# Side-chain replacements in a minibinder against cyclopropane-fatty-acyl-phospholipid synthase

The target was cyclopropane-fatty-acyl-phospholipid synthase from Burkholderiales.

Target sequence: MIYEFKCRATGTVVMTQKVAERILAIIGKEPGSQGIILPDRMPDAIRTLEAAVEAEREAERRAKESTKEAAPEDEGEDEGAEKDRTPVVSLGQRAWPFIQMLKDAAAAEREITWGV

Starting binder sequence: SKYVKEAIRLFFKLISIAKNGGSVRRYNRVMKEFAEVAKKVPDKYEDLINYMGGKLYYYYRKYFINQ

All structures and effects on binding described here were computed, and none was measured experimentally.

## Asparagine in place of Lys2, phenylalanine in place of Met31 and Tyr60

This variant ranked about level with the starting binder, which remained the parent, the best design so far. Binder position 2 made no lasting contact. Like their predecessors, Phe31 lay against target Thr12 and Val14, and Phe60 against target Thr10 and Gly11, suggesting that the Tyr60 hydroxyl mattered little.

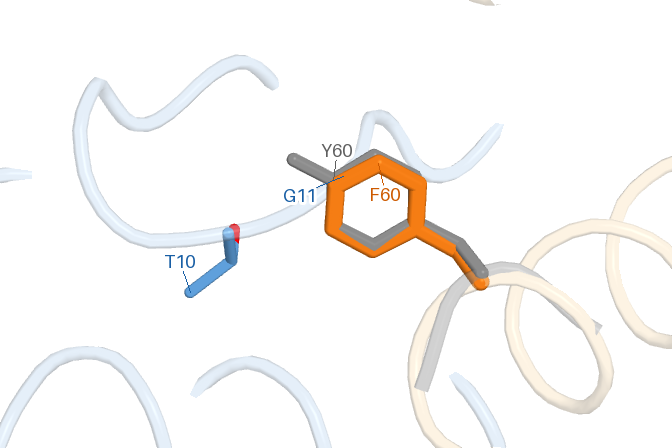
Phenylalanine in place of Tyr60 beside target Thr10 and Gly11, with the old side chain gray, the new one orange and target residues blue. Dashes in these pictures mark polar contacts in a single prediction; the description keeps to bonds found in a majority of the models.

## Lysine in place of Phe12, threonine in place of Gly53

Predicted affinity was lower. Binder position 12 stayed off the interface. Gly53 had only grazed target Val14, whereas Thr53 packed against it and hydrogen-bonded to its backbone. Despite that gain, a branched side chain may have crowded this close approach.

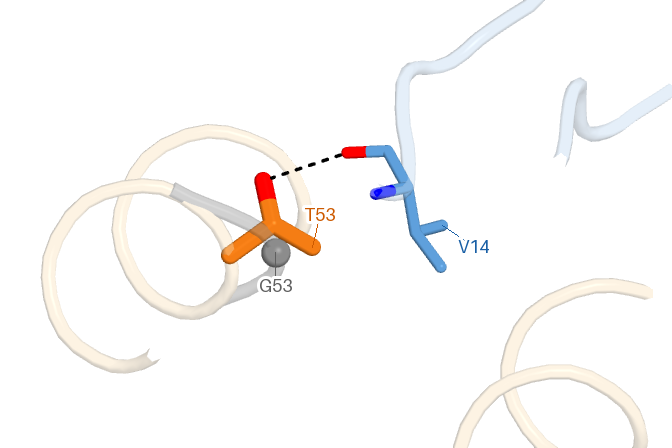
Threonine in place of Gly53, beside target Val14.

## Glutamate in place of Asp47, lysine in place of Ile49

The pair ranked far worse and yielded no reliable model of the complex. In the parent, Asp47 formed a salt bridge with target Arg94, and Ile49 rested on target Thr16. Lengthening the acid or putting a charge at a nonpolar contact could each have been responsible.

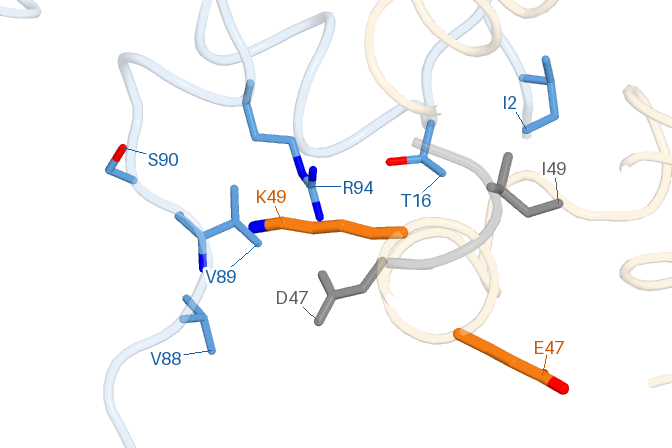
Glutamate in place of Asp47 and lysine in place of Ile49, overlaid on the parent's pose near target Ile2, Thr16 and Arg94.

## Lysine in place of Glu46 and Arg61, aspartate in place of Asn50

These replacements were predicted to destabilize the complex. Lys46 lacked glutamate's hydrogen bond to target Thr16 and its contact with target Lys18, which may have repelled it. Asp50 kept the hydrogen bonds to target Thr16 but left target Met15. Lys61 preserved the salt bridge to target Asp104, without arginine's packing.

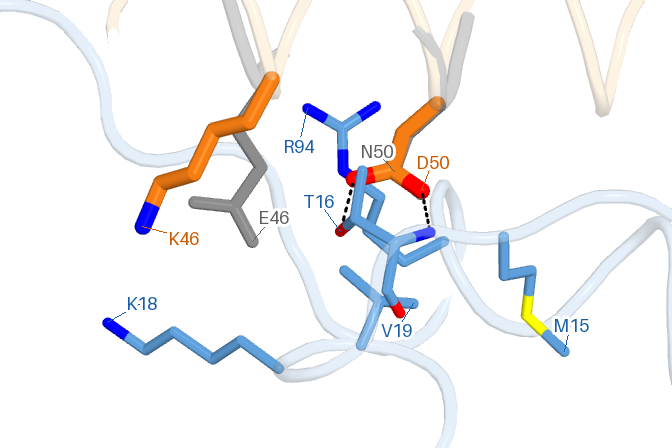
Aspartate in place of Asn50 and lysine in place of Glu46, near target Met15, Thr16 and Lys18.

## Phenylalanine in place of Met31, alanine in place of Gly54

The variant was predicted to bind better and became the parent. Phe31 covered target Thr12 and Val14 as methionine had. Ala54 packed on target Pro97, which glycine had scarcely reached, and binder Tyr57 joined it there. Alanine plausibly filled a small gap and steadied the helix, although its contribution was not isolated.

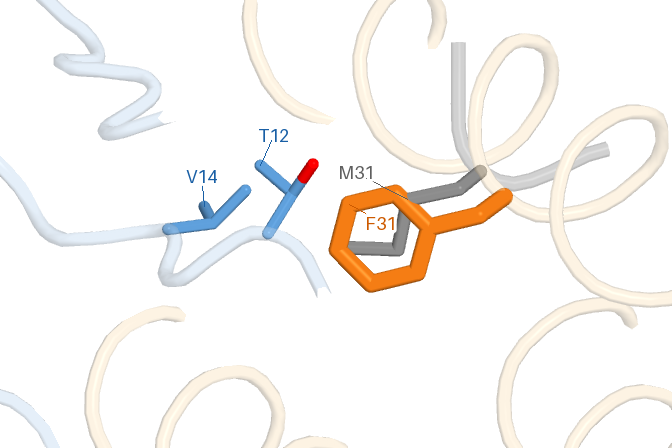
Phenylalanine in place of Met31, beside target Thr12 and Val14.

## Glycine in place of Tyr60

Predicted affinity was much lower. Tyr60 had covered target loop residues Thr10 and Gly11, whereas glycine made no lasting contact. Losing the ring probably uncovered this loop, and glycine may also have loosened the binder's third helix.

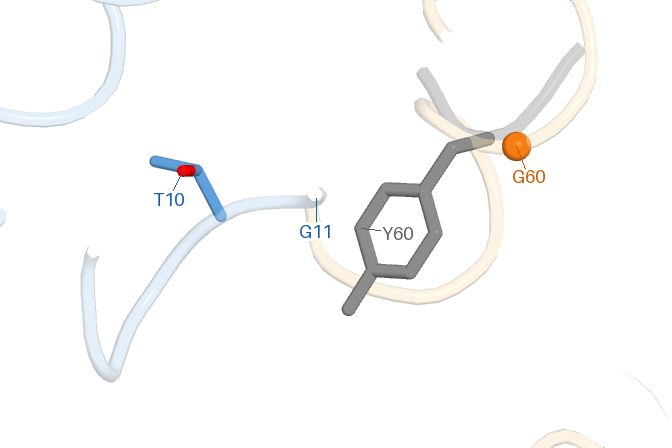
Glycine in place of Tyr60, beside target Thr10 and Gly11.

## Methionine in place of Lys39, leucine in place of Arg61

This combination ranked far below the parent. Lys39 had formed a salt bridge with target Glu4, and Arg61 with target Asp104, but their nonpolar successors hardly reached the target. Binder Tyr57 also lost its hydrogen bond to target Asp104. The combined loss of polar partners for these acids may explain the drop.

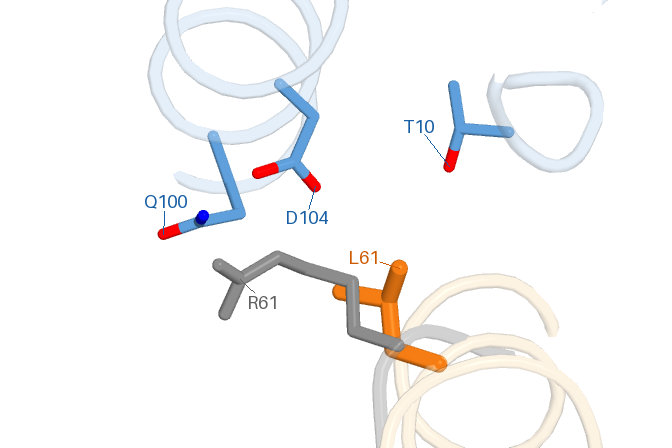
Leucine in place of Arg61, near target Thr10, Gln100 and Asp104.

## Valine in place of Ala38, leucine in place of Gly53

The variant was predicted to bind far worse and could not be placed with confidence. The parent's Ala38 had brushed target Ile2, and its Gly53 target Val14. Together with the Thr53 variant, this suggested little room at position 53, though neither altered that position alone.

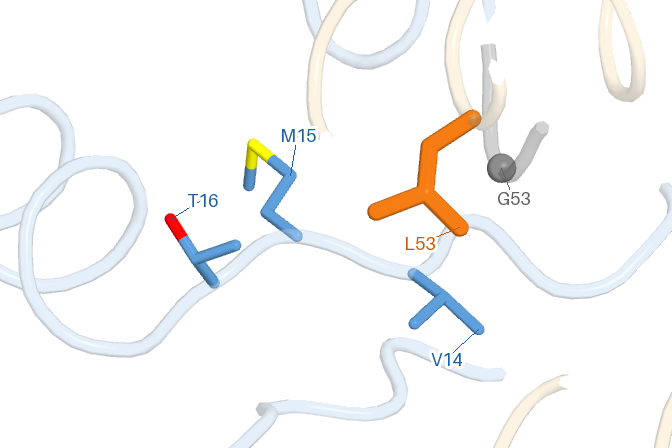
Leucine in place of Gly53, near target Val14, Met15 and Thr16.

## Isoleucine in place of Phe31, glutamine in place of Glu46

These replacements ranked worse. Ile31 still touched target Thr12 and Val14, and Gln46 still touched target Thr16. The binder's second helix gained packing on target Ile2 and Val14, but its Lys39 lost the salt bridge to target Glu4, possibly reflecting an unfavorable shift.

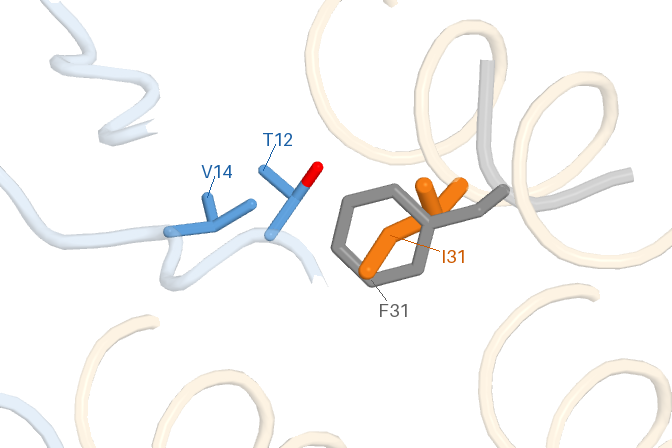
Isoleucine in place of Phe31, beside target Thr12 and Val14.

## Isoleucine in place of Tyr60

Isoleucine was predicted to destabilize the complex greatly. It retained contact with target Gly11 but not Thr10. Hydrophobicity alone therefore seemed insufficient, and a flat ring probably fitted better over the backbone that a glycine leaves exposed.

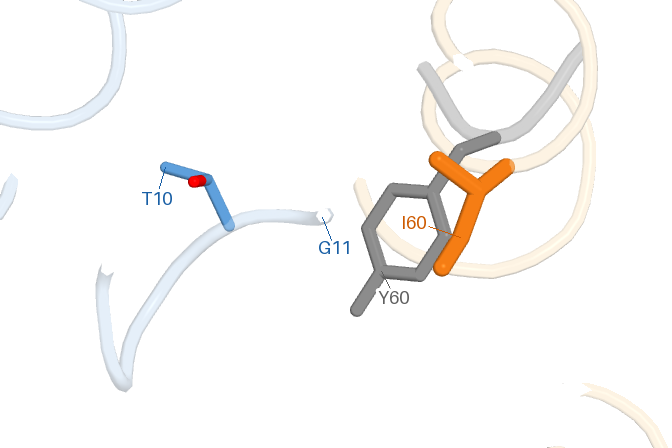
Isoleucine in place of Tyr60, beside target Thr10 and Gly11.

## Lysine in place of Arg61

Predicted affinity was essentially unchanged, and the parent was kept. Lysine maintained the salt bridge to target Asp104 while giving up packing on target Gln100, which apparently contributed little.

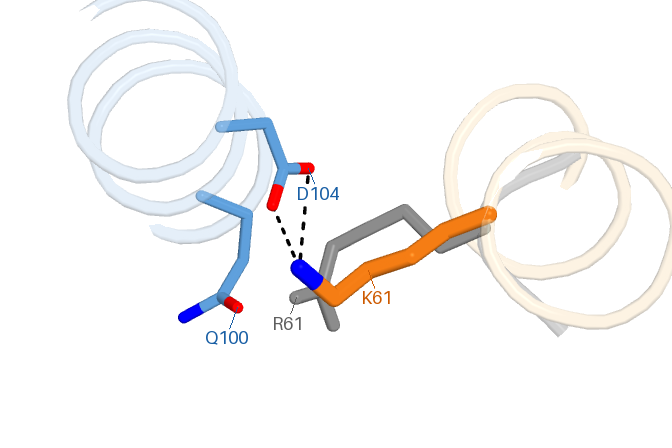
Lysine in place of Arg61, beside target Gln100 and Asp104.

## Isoleucine in place of Tyr58, leucine in place of Tyr60, glycine in place of Arg61

The variant ranked far worse, and its position on the target was uncertain. In the parent, Tyr58 met target Trp96, Tyr60 met target Thr10 and Gly11, and Arg61 paired with target Asp104. Removing both rings and the charge probably stripped too much from the third helix.

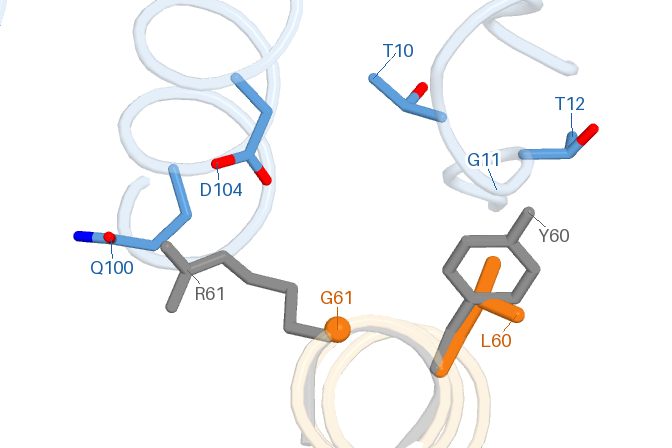
Glycine in place of Arg61 and leucine in place of Tyr60, overlaid on the parent's pose near target Thr10, Gly11, Gln100 and Asp104.

## Lysine in place of Phe12 and Arg25, glutamate in place of Arg26

Predicted affinity was higher, and all three replacements were carried forward. None of these binder positions touched the target consistently before or after, so the contacts did not explain the gain. The presence of Lys12 here made Thr53 the likelier cause of their earlier joint decline.

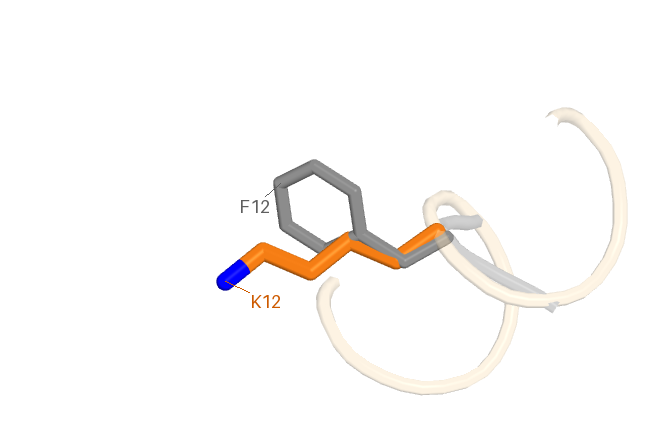
Lysine in place of Phe12, with no target residue near enough to draw.

## Lysine in place of Ala35, glutamate in place of Asn50, isoleucine in place of Ala54

This set was predicted to bind much worse. Lys35 gained a salt bridge to target Glu4, but binder Lys39 lost its own. Glu50 kept the hydrogen bonds to target Thr16 but no longer packed on target Arg94, which Ile54 now touched along with target Pro97. The larger side chains may have overfilled the interface.

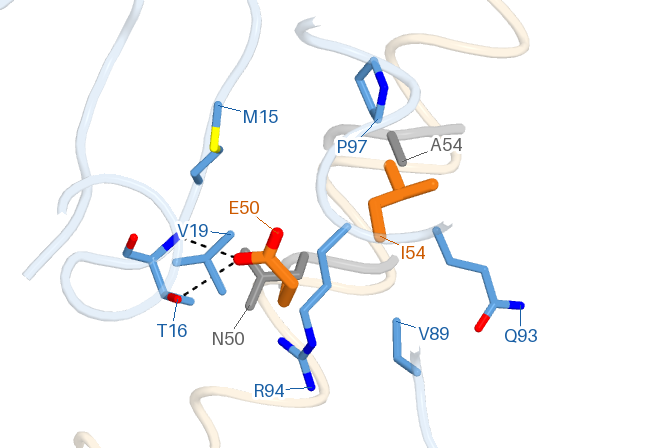
Glutamate in place of Asn50 and isoleucine in place of Ala54, near target Thr16, Arg94 and Pro97.

## Methionine in place of Phe31, glycine in place of Ala54

Restoring these starting residues ranked worse. Met31 retained the contacts with target Thr12 and Val14, while Gly54 only skimmed target Pro97. This supported the earlier gain from Phe31 and Ala54, again without separating them.

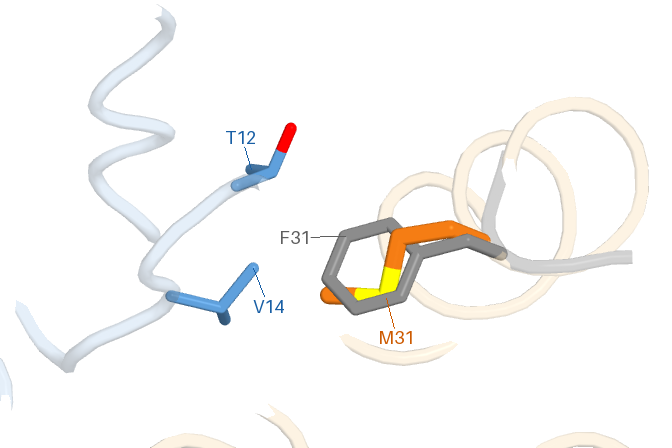
Methionine in place of Phe31, beside target Thr12 and Val14.

## Leucine in place of Ile65

Leucine was predicted to stabilize the complex, and this variant became the parent. Ile65 had leaned on target Thr10, whereas Leu65 lay against target Asp104. Leucine branches farther from the backbone and favors helices more, and either property could have helped near the binder's end.

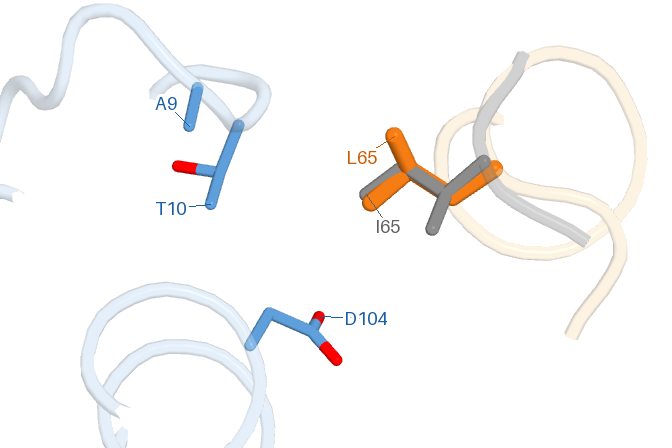
Leucine in place of Ile65, near target Ala9, Thr10 and Asp104.

## Leucine in place of Ala38, serine in place of Arg61

The variant ranked about the same and was not retained. Ser61 lost the salt bridge to target Asp104 and the hydrogen bond to target Gln100. Leu38 packed on target Ile2, which alanine had only grazed, and on target Val14. The new packing may have offset the polar losses.

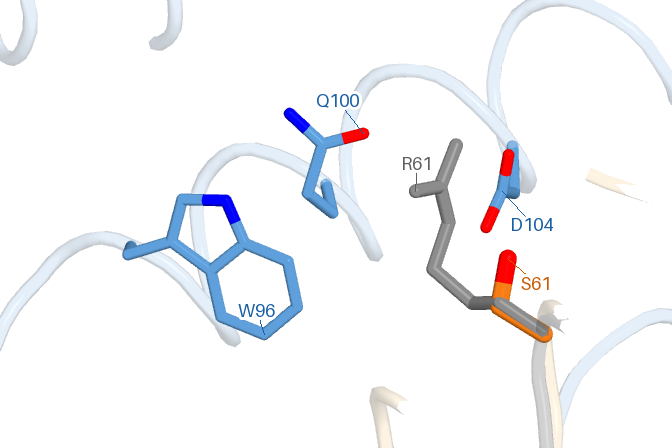
Serine in place of Arg61, near target Trp96, Gln100 and Asp104.

## The final design and the target's preferences

The best design carried Lys12, Lys25, Glu26, Phe31, Ala54 and Leu65. It ranked far better than the start, and its interface was modelled with confidence.

Final binder sequence: SKYVKEAIRLFKKLISIAKNGGSVKEYNRVFKEFAEVAKKVPDKYEDLINYMGAKLYYYYRKYFLNQ

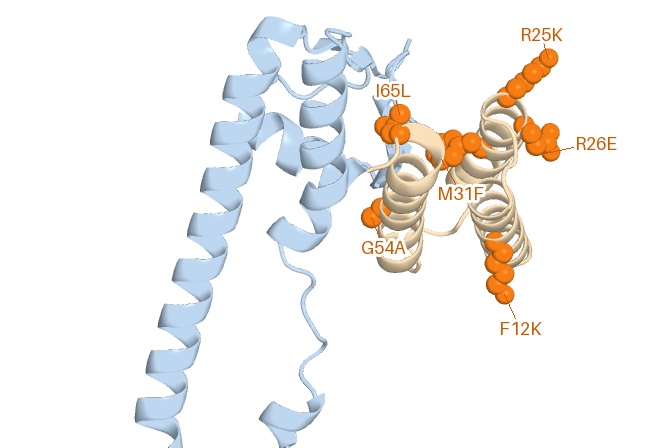
The final complex, with the target pale blue, the binder pale orange and side chains that differ from the start as orange spheres.

The binder's third helix carried most of the modelled interface. Asn50 hydrogen-bonded to target Thr16, Asp47 paired with target Arg94, and Ile49 and Tyr58 rested on target Thr16 and Trp96, respectively. Tyr57, which was never replaced, spanned the target's Thr10 loop and Asp104 helix. From the second helix, Lys39 paired with target Glu4.

The predictions favored keeping these contacts, with an aromatic ring at binder position 60, leucine at 65, and phenylalanine at 31 together with alanine at 54. Arginine or lysine suited position 61, although serine was tolerated alongside Leu38. They disfavored glycine or isoleucine at 60 and, judging only from combined replacements, larger residues at 53, bulk at 54, and nonpolar residues at both 39 and 61.